The target is a DUF1828 domain-containing protein from Chitinilyticum, possibly just one domain of it: MHNDIELIFSPLQQKYTENDQTVEVCIYRLPDSGWTLEVVDQYNNSTIFDGEFESDQDAFDLFLSEIREQGIESFIGLAPGVVVH

The starting binder is an antibody Fv, with a heavy chain (HC) and a light chain (LC): VH: EVQLQESGPSLVKPSQTLSLTCSVTGDSKAILMASWIRKFPGNKLEYMGYIRLIGRTQYHPSLKSRISITRDTSKNQHYLQLSSVTTEDTATYYCANFFQTYWGEGTLVTVSA VL: DIVLTQSPATLSVTPGDSVSLSCRASQSVRNRLHWYQQKSHESPRLLIKYASTLASGIPSRFSGSGSGTDFTLSINSVETEDFGMYFCQQRLSNPYTFGGGTKLEIK

Here is the predicted structure of the unmutated complex.
Amino acid sequence: MHNDIELIFSPLQQKYTENDQTVEVCIYRLPDSGWTLEVVDQYNNSTIFDGEFESDQDAFDLFLSEIREQGIESFIGLAPGVVVH
Amino acid sequence: EVQLQESGPSLVKPSQTLSLTCSVTGDSKAILMASWIRKFPGNKLEYMGYIRLIGRTQYHPSLKSRISITRDTSKNQHYLQLSSVTTEDTATYYCANFFQTYWGEGTLVTVSA
Amino acid sequence: DIVLTQSPATLSVTPGDSVSLSCRASQSVRNRLHWYQQKSHESPRLLIKYASTLASGIPSRFSGSGSGTDFTLSINSVETEDFGMYFCQQRLSNPYTFGGGTKLEIK
């Protein structure tokens, strides 16, 4: 079995921490596409931004803008497996 | 334009594995990022899970032990497997892209002895 | 799980009426709330994304508002093609969840 997807990862990918919460900022593209911004919280919830960025810096700048405007909490969901009765 | 079409059996016996294929046409990331949703009798929708561009999955916690979402990019296909089915898994199954802007036509799967 | 409660369960109207459909979340979903229409024997169709952004190809008589826990889908001057089911969905937290739906039917 093989994964045949060729992804190019930006050196701007990183773990980002604010207010004792950490998200993984993923910035990647296909060889023939623009850049995708995906933010993954500690519970494995993904926020994938619709559309593509011309540069990886544009993707990271949007992430920083979201942090400034709405806080890191805007990317944090519920812990997996919470049951409500 | 992206088009999705589900295929697979319409009748599955309890304890078997339900296997569905989503065939995708069109030039978009929908081929690489897909989700599966089902609709139960009584109009109740359940989001089952998705596969990300990097190949990782996220599943509904209640299904995590029995579900598998995979893809084959060379065939432009996504696959749903749901093991150990019961009559409670009777539903119309839809594939969609991650953003749910494109949906397949849906396929009714009945689980019955 | 984040529970989405839609009201009313059924809304009976005459074409030309303007209506509002409610979706209430058990906790904040910020703006990660989306609206779908599903007619009989059809697949769901995305109407509104991110609480208030009209999806491509959707008529401007549809609009969405709200944030946090209280959301509204509005249809200005209902047309005969609009009758069917309407669902809200949150995509903030796994599992992503749908509301129970509102049936829009002809009076």
């Amino acid at each position: 079995m093989h994964n045949d997807i060729e992804l190019i990862f930006s050196p701007l990918q990183q773990k980002y921490t604010e207010n004792d919460q950490t998200v993984e900022v993923c910035i990647y593209r296909l060889p023939d596409s623009g850049w995708t911004l995906e933010v993954v919280d500690q519970y494995n919830n993904s926020t994938i931004f619709d559309g593509e960025f011309e540069s990886d810096q544009d993707a990271f700048d949007l992430f920083l803008s979201e942090i400034r405007e709405q806080g890191i909490e805007s990317f944090i969901g519920l812990a997996p497996g919470v049951v409500v009765h | 334009e992206v088009q999705l079409q589900e295929s697979g059996p319409s009748l599955v016996k309890p304890s078997q594995t339900l296997s569905l294929t989503c065939s995708v046409t069109g030039d978009s990331k929908a081929i690489l990022m897909a989700s599966w949703i089902r609709k139960f009798p009584g109009n109740k929708l359940e989001y089952m899970g998705y596969i990300r561009l990097i190949g990782r999955t996220q599943y509904h916690p209640s299904l995590k032990s029995r579900i598998s979402i995979t893809r084959d990019t060379s065939k432009n296909q996504h696959y749903l497997q749901l093991s150990s089915v019961t009559t409670e898994d009777t539903a119309t199954y839809y594939c969609a892209n991650f953003f749910q802007t494109y949906w397949g036509e849906g396929t009714l799967v009945t689980v019955s002895a | 799980d984040i529970v989405l409660t839609q009201s009313p369960a059924t809304l009976s109207v005459t074409p030309g009426d303007s209506v509002s459909l409610s979706c209430r979340a058990s906790q904040s979903v910020r703006n990660r709330l989306h609206w779908y229409q599903q007619k009989s024997h059809e697949s769901p169709r995305l109407l509104i994304k991110y609480a208030s952004t009209l999806a491509s190809g959707i008529p401007s008589r549809f609009s969405g508002s709200g944030s946090g826990t209280d959301f509204t889908l509005s249809i200005n001057s209902v047309e005969t093609e609009d009758f069917g089911m309407y669902f809200c969905q949150q995509r903030l937290s796994n599992p992503y969840t749908f509301g129970g739906g509102t049936k829009l039917e002809i009076k």

The HC faces the target's N-terminal loop and strand residues such as Y28, E38 and I48. The LC meets the helix around S74 and the tail beyond it. Numbering is sequential along each chain, and residues without an HC or LC label belong to the target. Nothing here was made or tested in a lab: all structures and binding effects are computed.

Problem: HC R52, in CDR-H2, forms a salt bridge with E38 and hydrogen bonds with N44 and S46. What does R52N do?

Solution: The mutation is predicted to be neutral, and the starting design remains the current lead. The asparagine hydrogen bonds to E38, while HC R56 takes over the salt bridge and HC Y50 bonds to S46. These neighbors probably compensate.

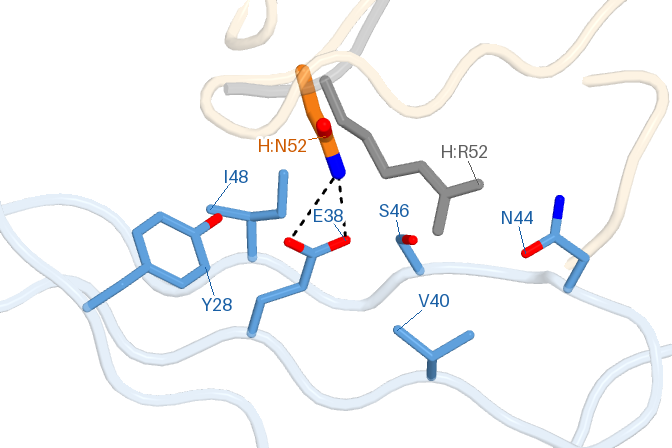
HC R52N near E38, N44 and S46, with the old side chain gray, the new one orange and target residues blue. These views use one predicted model apiece and draw its polar contacts as dashes; a bond that most other predictions lack is treated as absent in the text.

Problem: LC L92, in CDR-L3, only grazes N45, S74, I76 and G77. How does L92F fare?

Solution: This mutant is expected to be a stronger binder and becomes the current lead. The ring settles against G77, where the lack of a side chain may leave room for a flat aromatic.

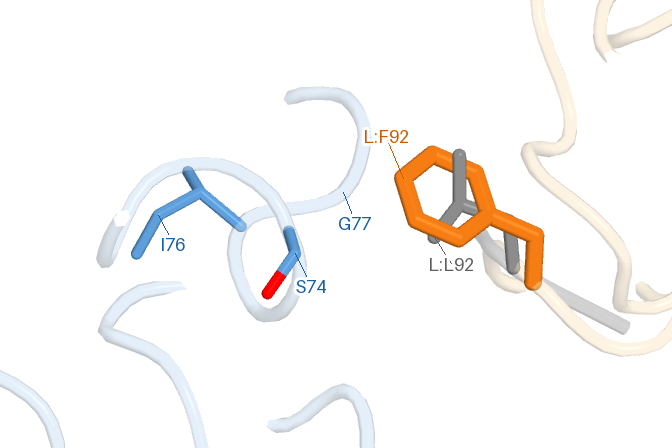
LC L92F with S74, I76 and G77.

Problem: HC L32 rests on L30, HC Y50 hydrogen bonds to S46, and LC Y50 brushes I48 and D50. What if HC L32V, HC Y50I and LC Y50F arrive together?

Solution: Predicted binding is weaker, so all are dropped. The valine touches I5 instead of L30, the isoleucine has no lasting contact, and the phenylalanine skims I48. Losing hydrogen bonds to S46 may matter, but no mutation can be singled out.

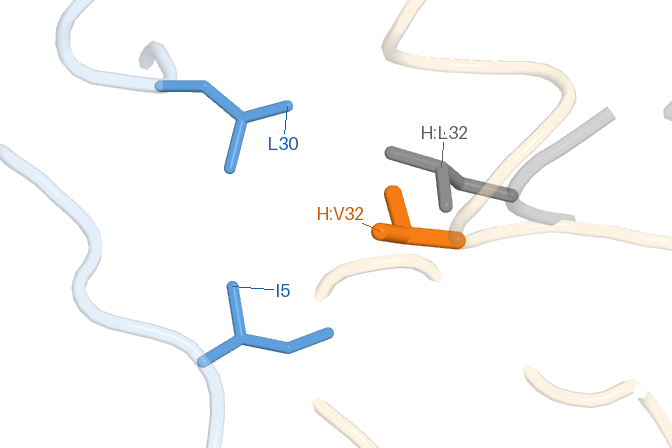
HC L32V with I5 and L30.

Problem: LC S93, in CDR-L3, lies against G77 and L78 and hydrogen bonds to the L78 backbone. What happens with S93D?

Solution: The modelled interaction gets weaker. Aspartate keeps G77 and bonds to N45, but both it and LC I2 lose L78. The new bond seems a poor trade for that hold on the tail.

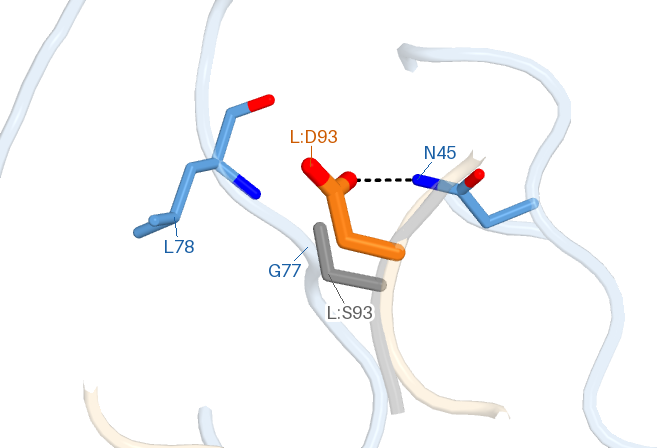
LC S93D with N45, G77 and L78.

Problem: HC M33, in CDR-H1, leans on I48. What is the effect of M33F?

Solution: It is predicted to be deleterious. Phenylalanine still touches I48, so the contacts explain little. A rigid ring may fit less comfortably than flexible methionine.

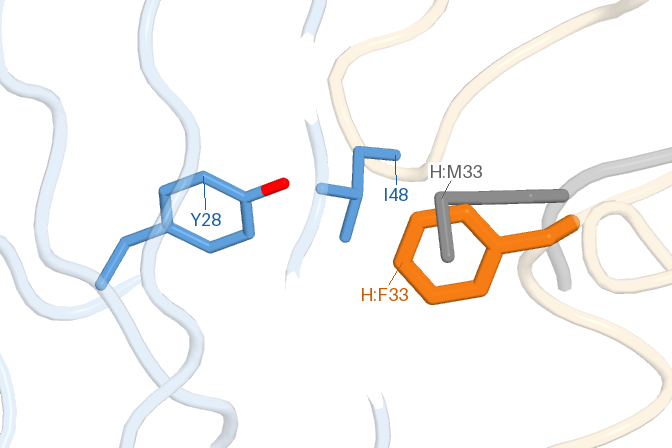
HC M33F with Y28 and I48.

Problem: HC I54, in CDR-H2, contacts L7, F9 and Y28. How does its isomer do, in I54L?

Solution: The mutant is predicted to bind more weakly. Leucine keeps L7 and F9 but not Y28, while HC R52 loses N44 and HC L53 loses L7. Its different branching may unsettle the surrounding loop.

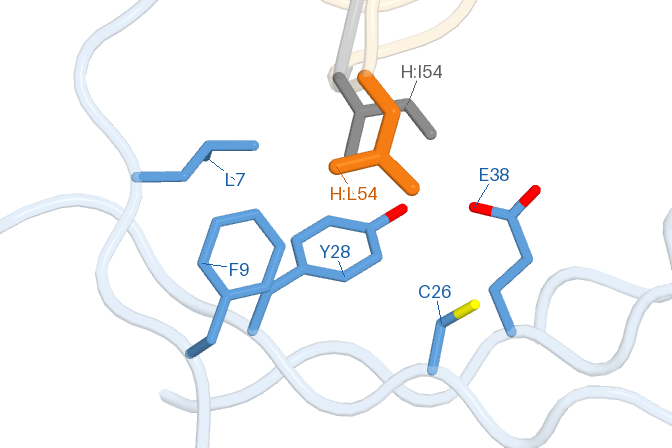
HC I54L with L7, F9 and Y28.

Problem: Next door, HC L53 sits against L7 and Y28. What does L53D change?

Solution: Predicted binding weakens, and the current lead stands. Aspartate touches the same residues, but placing a charge against this hydrophobic patch is probably costly.

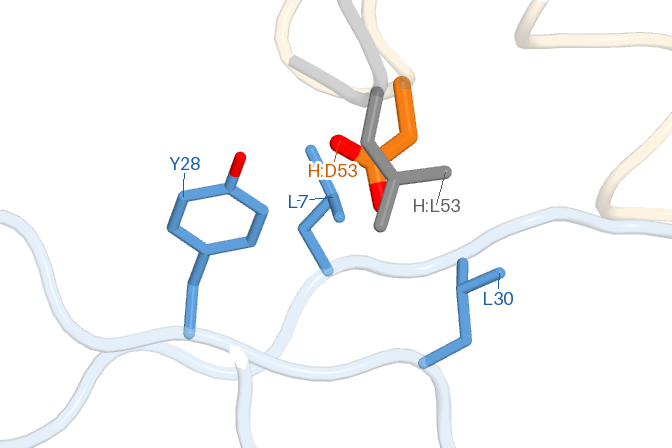
HC L53D with L7, Y28 and L30.

Problem: LC R30, in CDR-L1, hydrogen bonds to the backbone of E73. What comes of R30F?

Solution: The mutation is predicted to be beneficial and is carried forward. The ring lies across Q70, E73 and S74, and LC F92 gains contact with S74 and a backbone bond to N45. Covering this helix face appears to be worth more than the lost hydrogen bond.

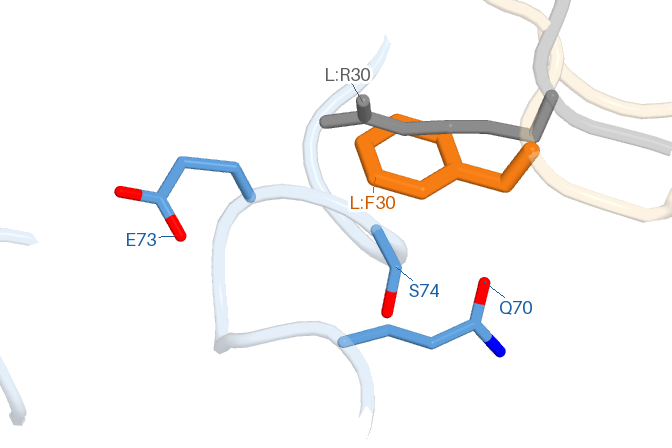
LC R30F with Q70, E73 and S74.

Problem: In the current lead, HC I54 packs only against L7. How does I54N compare?

Solution: Predicted binding is about the same, and isoleucine stays. Asparagine hardly reaches L7, suggesting that this side-chain contact contributes little here.

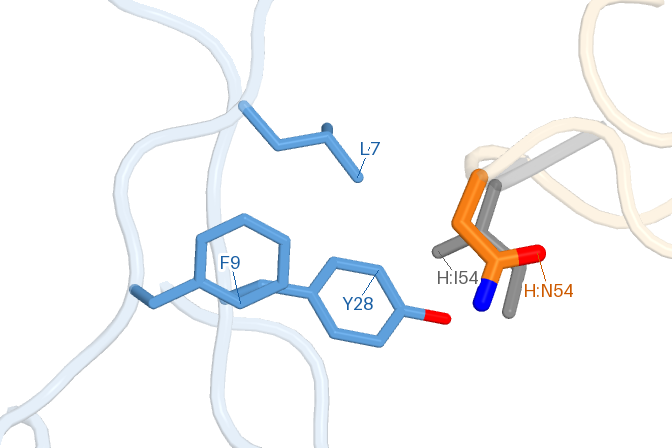
HC I54N with L7, F9 and Y28.

Problem: What about HC I54V, which shortens that same L7-facing side chain?

Solution: This is predicted to be neutral and is not kept. Valine touches L7 and Y28 with no evident benefit. The position seems to tolerate smaller residues, though leucine's earlier penalty came in a different background.

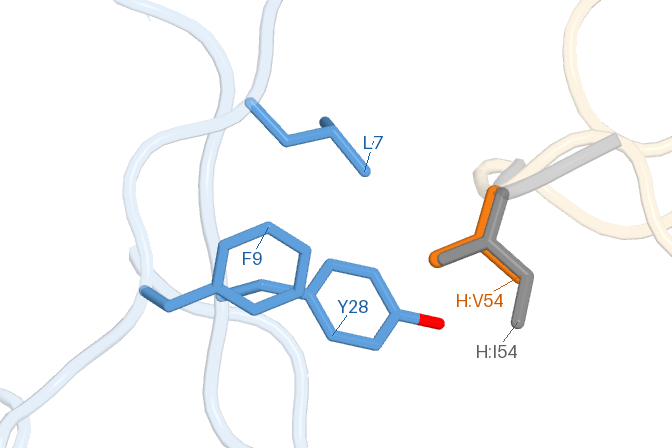
HC I54V with L7, F9 and Y28.

Problem: LC Q27, in CDR-L1, rests on L78. What does Q27W do?

Solution: The mutant is predicted to bind more tightly and takes over as the current lead. Tryptophan spans L78 and V84, LC D1 and LC S26 bond to the V84 backbone, and LC D1 also meets V83. The broad ring likely gives the hydrophobic tail a surface to settle on.

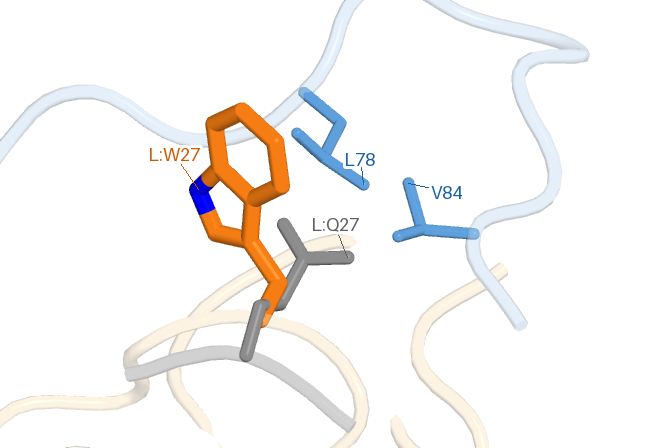
LC Q27W with L78 and V84.

Problem: HC S28 has no stable target contact, HC Q58 hydrogen bonds to the N44 backbone, and LC Y50 grazes I48 and D50. How do HC S28A, HC Q58N and LC Y50M fare together?

Solution: The modelled interaction gets stronger, and all three enter the current lead. Asparagine preserves the N44 bond, while the alanine and methionine make no persistent contact. Elsewhere, HC K29 bonds to the D32 backbone, HC L32 meets L30, and the HC I54 backbone bonds to N3. The gain may be indirect and cannot be assigned to one mutation.

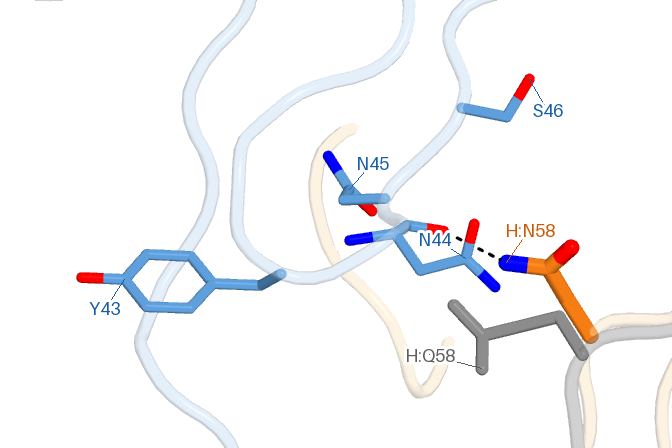
HC Q58N with N44, N45 and S46.

Problem: HC Y50, in CDR-H2, now only brushes S46 and I48. What follows from Y50S?

Solution: This mutant is expected to be a weaker binder. Serine has no steady contact, and both HC R52 and HC N58 lose their bonds to N44. The tyrosine may help hold its neighbors in place.

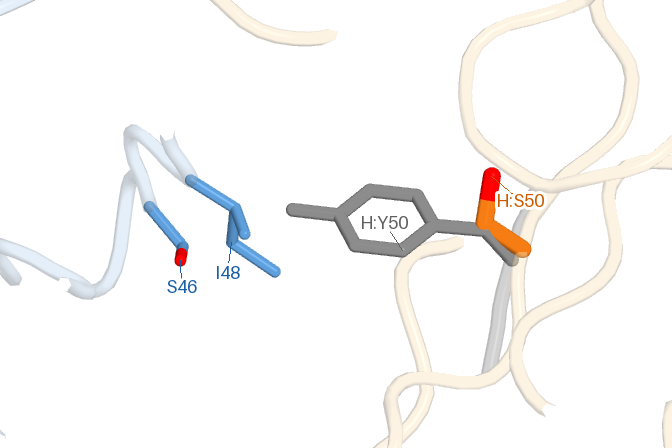
HC Y50S with S46 and I48.

Problem: HC F98, in CDR-H3, contacts I48, LC R32 bonds to the S74 backbone, and framework residue LC K49 forms a salt bridge with D50. What happens with HC F98L, LC R32F and LC K49G?

Solution: Together they are predicted to be deleterious. Leucine retains I48 and the new ring meets T47 and S74, but the hydrogen bond and salt bridge disappear. Those polar losses are plausible causes, though neither is isolated.

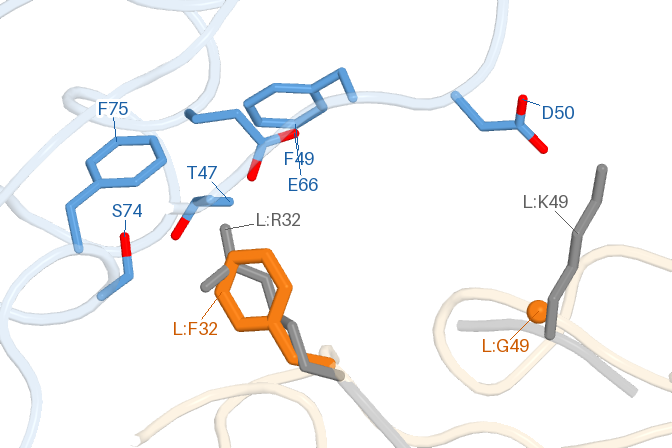
LC R32F and LC K49G with T47, D50 and S74.

Problem: HC F98 touches I48, LC F30 covers Q70, E73 and S74, and LC S93 touches G77 and bonds to the L78 backbone. What about HC F98K, LC F30L and LC S93A combined?

Solution: Predicted binding is much weaker. Lysine brings a charge against I48, leucine reaches only S74, and alanine keeps G77 but loses the L78 bond. Any of these could contribute.

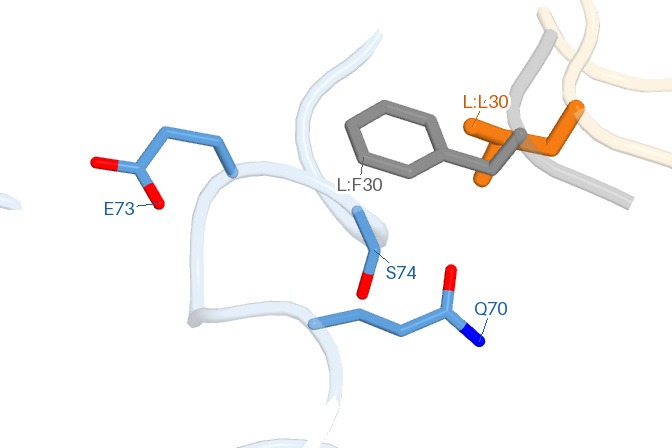
LC F30L with Q70, E73 and S74.

Problem: LC S93 still contacts G77 and bonds to the L78 backbone. What does S93P do?

Solution: The mutant is predicted to bind far more weakly. Proline touches G77 and L78 but cannot donate a hydrogen bond, and the LC F92 backbone loses N45. Every replacement at this position gives up the L78 bond, which suggests it matters, and proline may also distort the loop.

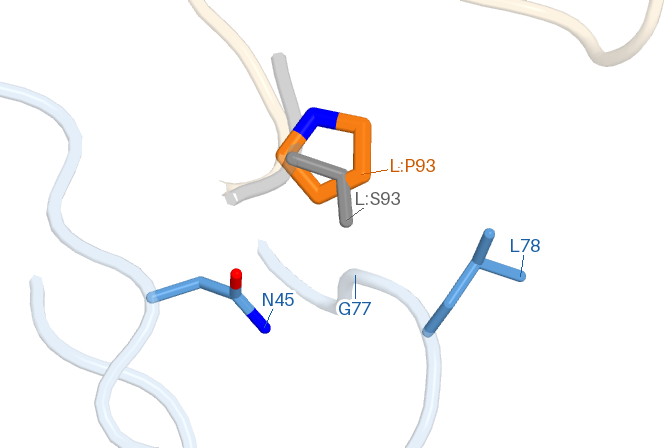
LC S93P with N45, G77 and L78.

The best design carries HC S28A and Q58N with LC Q27W, R30F, Y50M and L92F. It has a confidently modelled interface and is expected to be a much stronger binder than the start: VH: EVQLQESGPSLVKPSQTLSLTCSVTGDAKAILMASWIRKFPGNKLEYMGYIRLIGRTNYHPSLKSRISITRDTSKNQHYLQLSSVTTEDTATYYCANFFQTYWGEGTLVTVSA VL: DIVLTQSPATLSVTPGDSVSLSCRASWSVFNRLHWYQQKSHESPRLLIKMASTLASGIPSRFSGSGSGTDFTLSINSVETEDFGMYFCQQRFSNPYTFGGGTKLEIK

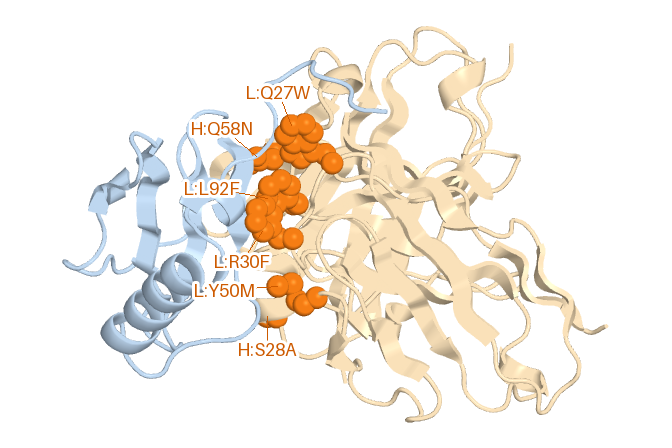
The final complex, with the target pale blue, the binder pale orange and side chains that differ from the start as orange spheres.

The predictions favor aromatic LC side chains along the target's helix and tail: phenylalanine at LC 30 over Q70, E73 and S74, phenylalanine at LC 92 against G77, and tryptophan at LC 27 across L78 and V84. They also favor serine at LC 93, bonded to the L78 backbone. On less direct evidence, LC R32 and LC K49 are worth keeping as polar partners for S74 and D50.

On the HC, the modelled interface relies on leucine at 53 against L7 and Y28, on M33, F98 and F99 around I48, and on a supporting tyrosine at 50. HC 52 accepts arginine or asparagine opposite E38, and HC 54 accepts isoleucine, valine or asparagine. The predictions argue against aspartate at HC 53, phenylalanine at HC 33, serine at HC 50, leucine at HC 54, and aspartate or especially proline at LC 93.